# Minibinder mutations against a Cyanobacteriota Fis family transcriptional regulator

Target sequence: MEPVSLIVTALTAGAVAAAKDTAEKGVKDTYQGLKTLIKRKFANDALAQAMVEAKPEDIKKAEGLLKDKIVEAGVDKDNEITKLAQDLLDKLQEQPGGQQIITQNISNVKYAATSGTGNASISGITEHGTSKDD

Starting binder: DKKKEKKKKEELEEILEKLKKEIKELQKEMKDKYDKIKKKKKKDGDGDDEETEELEKLLKKLAERIFKLIIEYLDVQKKAKQQ

A model of the two together, with the target as the first chain:
């Protein structure tokens, strides 16, 4: 799985899995660690930080915008982040029901800037809101 | 009925324009607040305690509101395309 899709899949599948009362501590801890590292990369982008903390259904709706922000901030080039994202998915695959969570939340390779659908409209809305001056 | 469907599409498009305008205004506000916080931290540290933490909390809430509006925009946009 390419790094950008790996990270988005891990965030959405991790959010679903970690929210369960029966979630293993290792899954919860790995998910929290992943979010922490990603949010450090988004230190200058409060909107991107809010997206990382959002409900999985909202992340999926806006996944094209999130993918653009991941590439923009270099999140996909951070080996610690990609390793942790893979570790989270590996832990999920070993749990009962974990593979279904991954499959239901798997991200395809679409970016808001390159989408021919509603995701391209999101790029026009957010152009003035990016905090690139830092 | 064609007349009813045309009216509904126009209403959804008005909602989209209103949401787009609100999102842009709040994003400008978020950028301004963010820039003020950064200047305060860089210039001196006396605002790092409670005042800076409250400003950062307000910035986080503003960003969460902006994202909720973006989600609403996407939902309405999908409905408008189905008309």
């Amino acid at each position: 799985m390419e790094p950008v899709s790996l990270i988005v899949t891990a965030l959405t599948a991790g959010a679903v899995a970690a929210a369960k009362d029966t979630a293993e501590k290792g899954v919860k801890d790995t998910y929290q660690g992943l979010k922490t590292l990603i949010k450090r990369k988004f230190a200058n982008d409060a909107l991107a930080q809010a997206m990382v903390e959002a409900k999985p259904e909202d992340i999926k709706k806006a996944e094209g915008l999130l993918k653009d922000k991941i590439v923009e901030a270099g999140v996909d080039k951070d080996n610690e982040i990609t390793k942790l994202a893979q570790d989270l998915l590996d832990k999920l695959q070993e749990q009962p029901g974990g593979q279904q969570i991954i499959t239901q939340n798997i991200s395809n390779v679409k970016y808001a800037a390159t989408s021919g659908t509603g995701n391209a409209s999101i790029s026009g809305i957010t152009e003035h809101g990016t905090s690139k001056d830092d | 009925d064609k007349k009813k469907e045309k009216k509904k599409k126009e209403e959804l498009e008005e909602i989209l324009e209103k949401l787009k305008k609100e999102i842009k205004e709040l994003q400008k506000e978020m950028k301004d607040k963010y820039d003020k916080i950064k200047k305060k931290k860089k210039k001196d540290g006396d605002g790092d305690d409670e005042e800076t933490e409250e400003l950062e909390k307000l910035l986080k809430k503003l960003a969460e509101r902006i994202f909720k509006l973006i989600i609403e925009y996407l939902d309405v946009q999908k409905k408008a395309k189905q008309q």

All structures are predicted, and each mutation's effect comes from comparing computed interfaces, not from measurement.

## I70G

Upon I70G, the complex is predicted to form far less readily than with the parent sequence, the best design so far. Ile70, on the binder's second helix, rests against target Leu47, whereas the mutant cannot be placed reliably. Glycine probably leaves a hydrophobic cavity and may also weaken the helix.

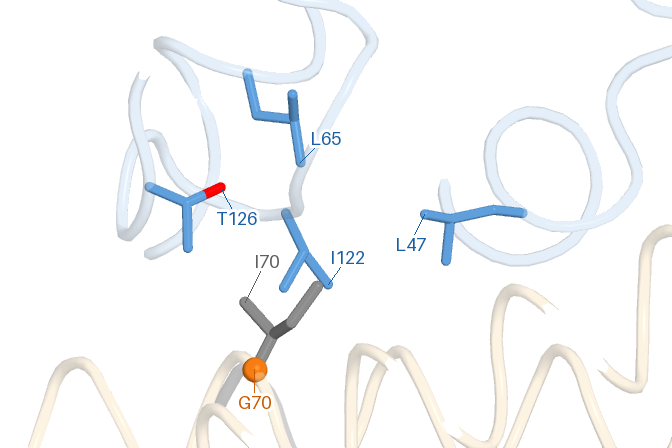
I70G near target Leu47, Leu65, Ile122 and Thr126, with the old side chain gray, the new one orange and target residues blue. Here and below, any dashes link polar atoms that lie close in one sampled model; some don't hold up in repeat predictions, and the text doesn't count them.

## Q77N

Checked in silico, Q77N looks like a wash. Gln77, further along helix 2, only grazes target Gly118 and Ser121, and the shorter asparagine makes no lasting contact. Binder Ile23 also loses touch with target Ile125. Neither amide appears to contribute much.

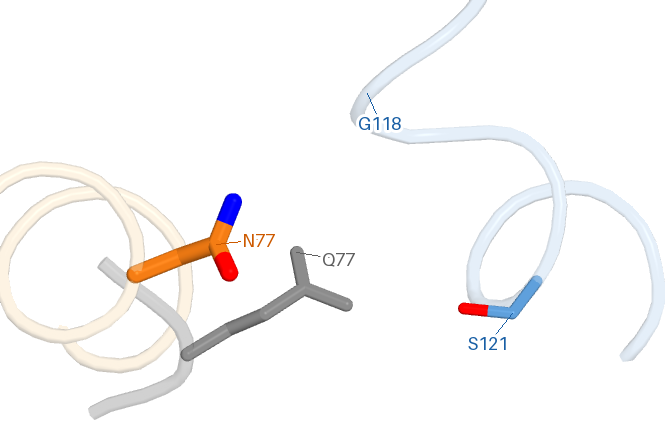
Q77N beside target Gly118 and Ser121.

## F67I

Mutant F67I shows a loss in predicted affinity. Phe67, on helix 2, spans target Leu47, Met51, Ala54, Asp58 and Ala62. Isoleucine reaches only Leu47, Ala50 and Met51, and the binder shifts, gaining some helix 1 contacts but separating its Ile70 from target Leu47. This broad, largely nonpolar patch seems to need the ring's reach.

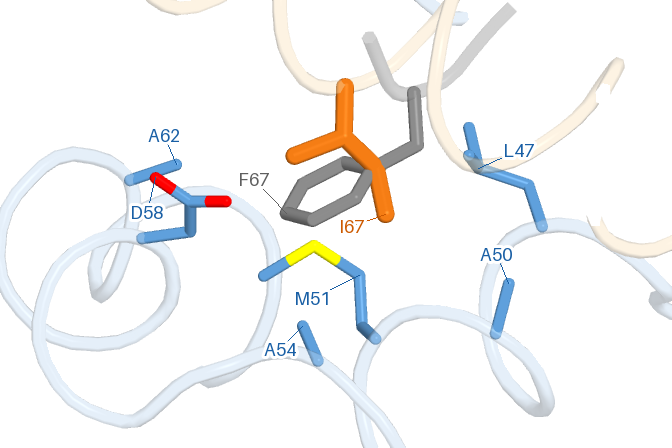
F67I with target Leu47, Ala50, Met51, Ala54, Asp58 and Ala62.

## K81A

K81A renders the binder neither more nor less potent in the model. Lys81, near the end of helix 2, brushes target Thr117 and Gly118, while alanine has no persistent contact. The lysine is apparently dispensable.

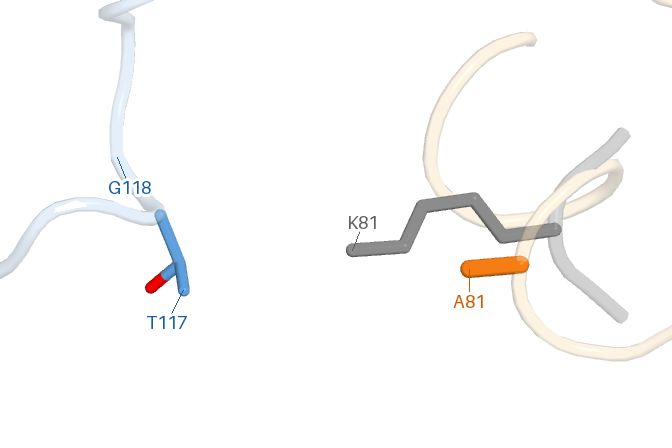
K81A next to target Thr117 and Gly118.

## I71Y

With I71Y, the binder is expected to hold the target far more loosely. Ile71, on helix 2, lies against target Asp58 and Lys61, and tyrosine leaves the binding mode uncertain. Its long, rigid ring may not fit where a compact aliphatic group does.

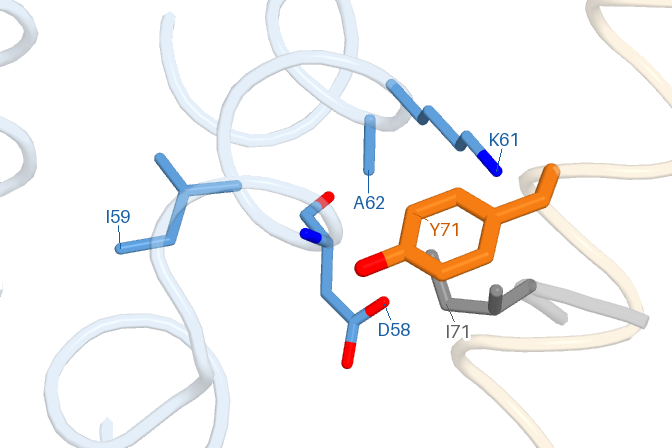
I71Y among target Asp58, Ile59, Lys61 and Ala62.

## Q77D

For Q77D, computed binding shows a gain over the parent sequence. Where glutamine only skims the surface, Asp77 sits against target Gly118 and hydrogen-bonds to its backbone. Since similarly sized asparagine brings no gain, the charge probably matters: carboxylates suit the free backbone NH groups at the start of a helix, where Gly118 lies.

Elsewhere, binder Ile70 gains target Ile122, while binder Tyr34 meets target Thr130 and moves its hydrogen bond from Asn44 to the Asp45 backbone. Q77D joins the parent sequence.

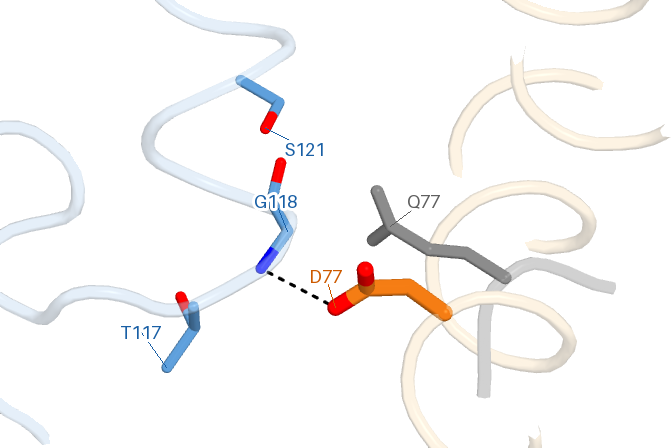
Q77D with target Thr117, Gly118 and Ser121.

## K31D

Upon K31D, the modelled complex forms about as readily. Lys31, on helix 1, lightly touches target His128, Gly129 and Thr130. Aspartate leans on His128 and hydrogen-bonds to it, but binder Tyr34 and Leu59 lose their packing with target Thr130 and Ala46, respectively, which may cancel any benefit.

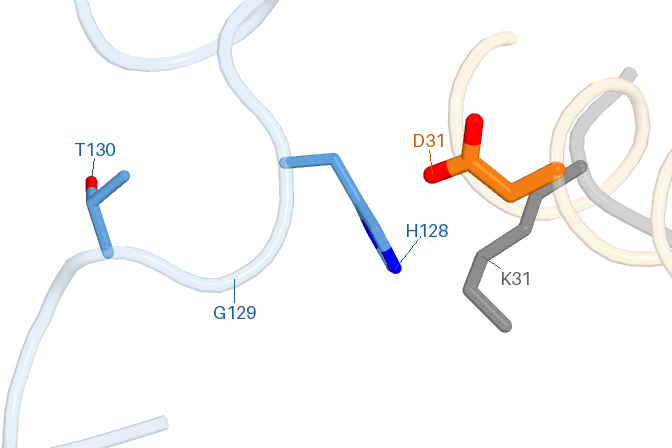
K31D facing target His128, Gly129 and Thr130.

## Y73H

In silico, Y73H looks like a downgrade. Tyr73, on helix 2, covers target Gly118, Ser121 and Ile122, of which histidine keeps only Ile122. The smaller, more polar ring probably buries less of this target helix. Binder Tyr34 also returns its hydrogen bond to target Asn44 and leaves Thr130.

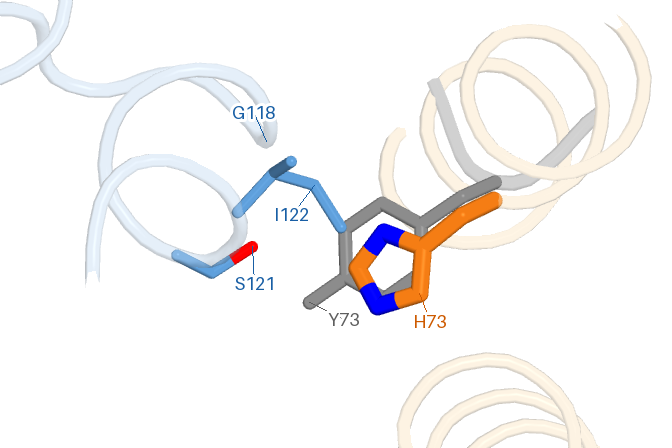
Y73H against target Gly118, Ser121 and Ile122.

## A63G

Mutant A63G shows a gain in predicted affinity. Ala63, on helix 2, presses against target Ala46, while glycine only skims Ala46, Leu47 and Ala50. Binder Met30 now engages target Ala46 and Leu47, and binder Leu74 reaches target Lys61, although the Tyr34 contact with target Thr130 and the Leu59 packing on target Ala46 fade.

Glycine usually destabilizes helices, but removing the methyl group here may let neighboring side chains settle closer to the target. The parent sequence now carries Q77D and A63G.

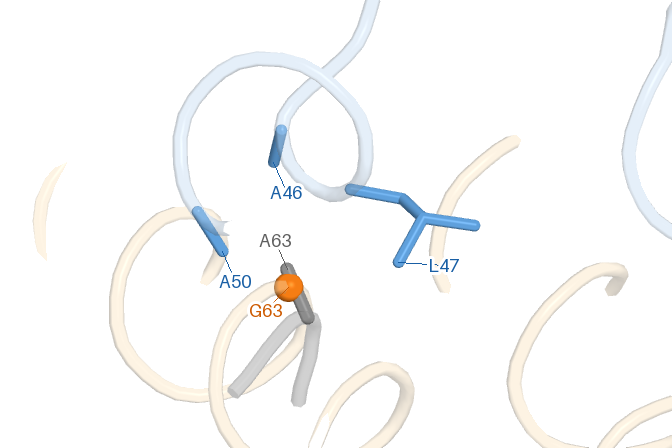
A63G opposite target Ala46, Leu47 and Ala50.

## Q27L

Q27L leaves the binder's computed potency about the same. Gln27, on helix 1, hydrogen-bonds to the backbone of target Ile125, whereas leucine nestles against Ile125 and Thr126. The polar and nonpolar interactions seem to be of similar worth.

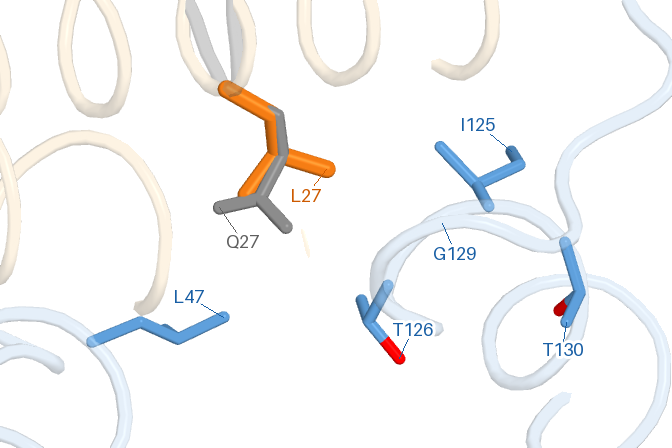
Q27L near target Leu47, Ile125, Thr126, Gly129 and Thr130.

## K31R

With K31R, the binder is expected to hold the target much as the parent sequence does. Lys31 now has no stable contact, and arginine only brushes target His128, Gly129 and Thr130. Together with K31D, this suggests a peripheral position that tolerates either charge.

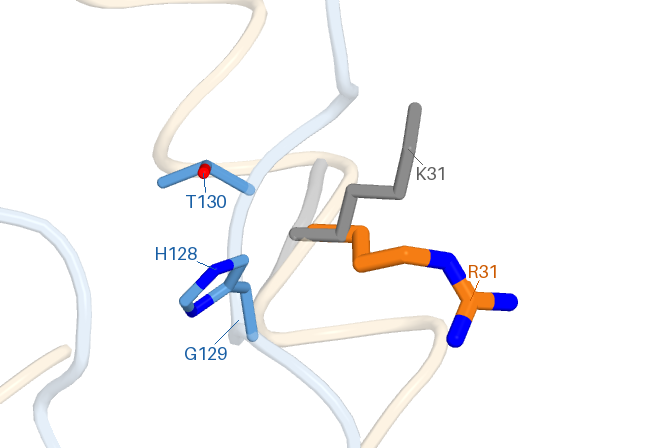
K31R alongside target His128, Gly129 and Thr130.

## M30I

For M30I, computed binding shows a large loss relative to the parent sequence. Met30, on helix 1, lies across target Ala46 and Leu47, and the mutant has no dependable placement. Isoleucine is also hydrophobic, so shape is the likely cause: it is shorter, less flexible and branched near the backbone.

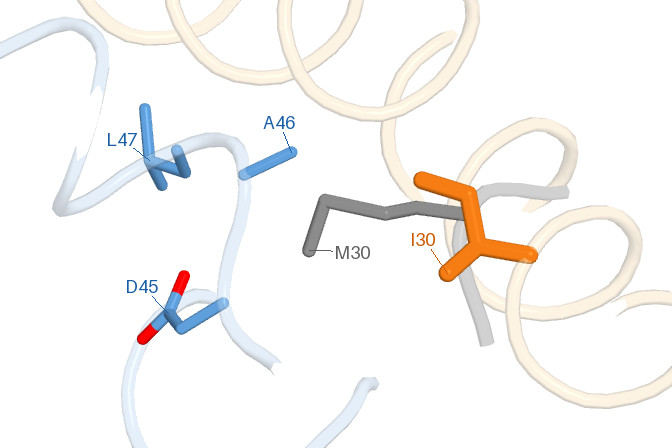
M30I, with the mutant laid onto the parent's pose, near target Asp45, Ala46 and Leu47.

## K20R

Upon K20R, the complex is predicted to form just about as readily. Lys20, on helix 1, hydrogen-bonds to the backbone of target Ser121, while arginine rests on Ile125 instead. Either long, basic side chain appears adequate.

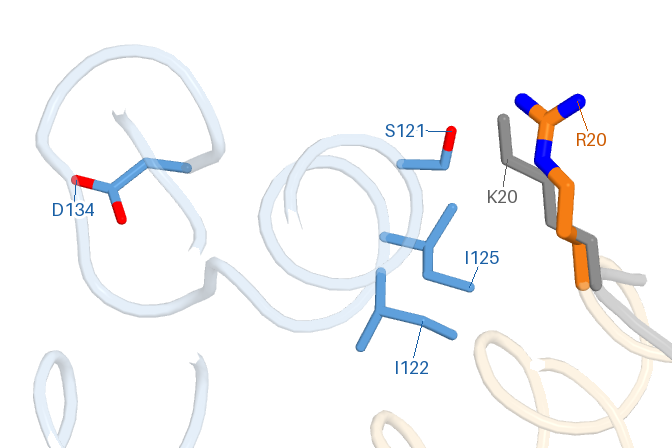
K20R with target Ser121, Ile122, Ile125 and Asp134.

## E17R

Checked computationally, E17R appears to make no real difference. Neither glutamate nor arginine at this helix 1 position keeps in contact with the target, which probably explains why reversing the charge does so little.

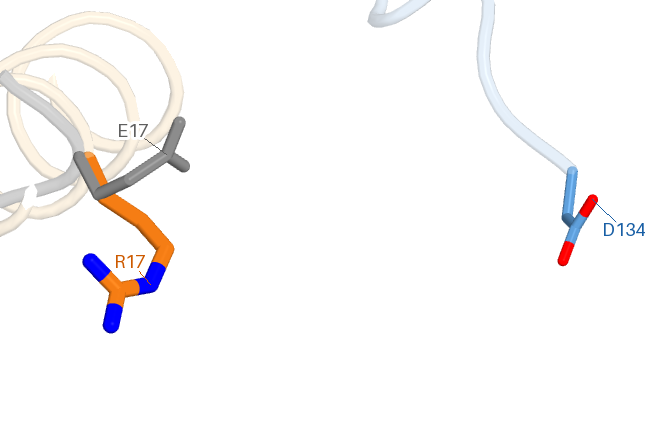
E17R and target Asp134.

## L59R

Mutant L59R shows a large loss in predicted affinity. Leu59, on helix 2, only grazes target Ala46. Arginine packs against it and hydrogen-bonds to the backbone of target Ala43, but the binder shifts. Its Met30 loses target Leu47, and its Tyr34 loses both the packing with Asn44 and the bond to Asp45. The new contacts seem to displace more valuable ones.

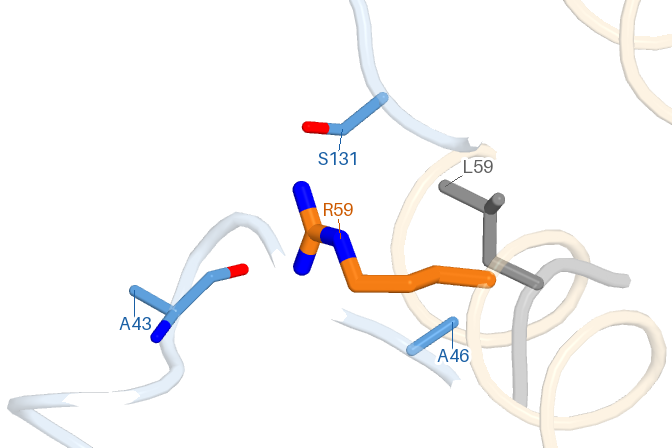
L59R near target Ala43, Ala46 and Ser131.

## Y34F

Y34F renders the binder less potent in the model. Tyr34, on helix 1, lies along target Asn44, Asp45 and Ala46 and hydrogen-bonds to the backbone of the last two. Phenylalanine retains only the Asn44 packing. The missing hydroxyl probably anchors the ring where this target loop enters a helix.

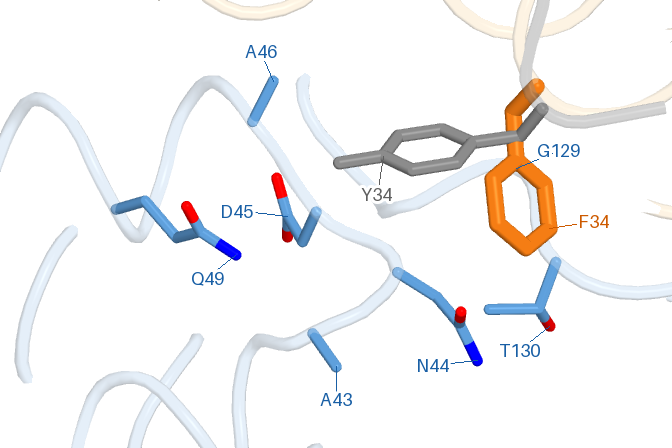
Y34F with target Ala43, Asn44, Asp45, Ala46, Gln49, Gly129 and Thr130.

## G63L

With G63L, the binder is expected to grip the target far more loosely. Gly63 lightly touches target Ala46, Leu47 and Ala50, and leucine yields no reliable arrangement of the complex. Glycine outperforms alanine and leucine fares far worse, suggesting that there is almost no room here.

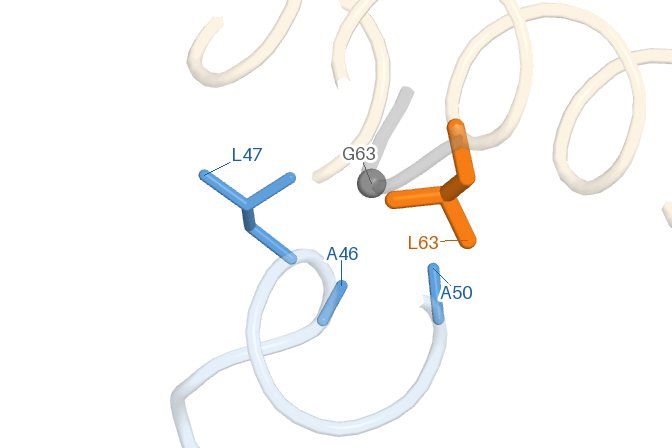
G63L opposite target Ala46, Leu47 and Ala50.

## Final design

The best design carries Q77D and A63G. It is predicted to bind far better than the starting binder, with a confidently modelled interface.

Final sequence: DKKKEKKKKEELEEILEKLKKEIKELQKEMKDKYDKIKKKKKKDGDGDDEETEELEKLLKKLGERIFKLIIEYLDVDKKAKQQ

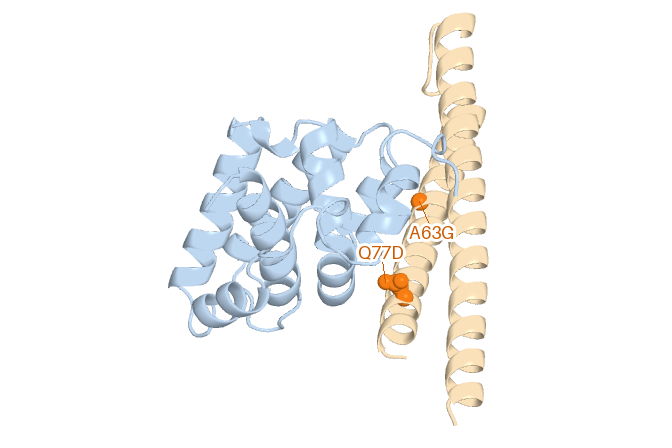
The final complex, with the target pale blue, the binder pale orange and the mutated side chains as orange spheres.

## What the target wants from a binder

The predictions favor a closely fitted hydrophobic core around target Ala46, Leu47 and Met51. On the binder, that means flexible Met30, aromatic Phe67 and aliphatic Ile70, with glycine at 63 apparently allowing a close approach. Compact Ile71 extends this surface to target Asp58 and Lys61. Binder Ile23, Ile66 and Leu74 add packing and Asp75 forms a salt bridge with target Lys61, though these four positions are untested.

Around the core, the predictions favor polar groups that meet the target's backbone: the Tyr34 hydroxyl at Asp45 and Ala46, and the Asp77 carboxylate at Gly118. Binder Tyr73 supplies a large ring against target Gly118 and Ile122, plus a hydrogen bond to Ser121. Binder positions 17, 20, 27, 31 and 81 tolerate the substitutions tried.

The predictions argue against added bulk at binder positions 63 and 71, arginine at 59, isoleucine at 30, smaller side chains at 67, 70 and 73, and removing the hydroxyl at 34. A new hydrogen bond appears to be of little use when it costs existing packing.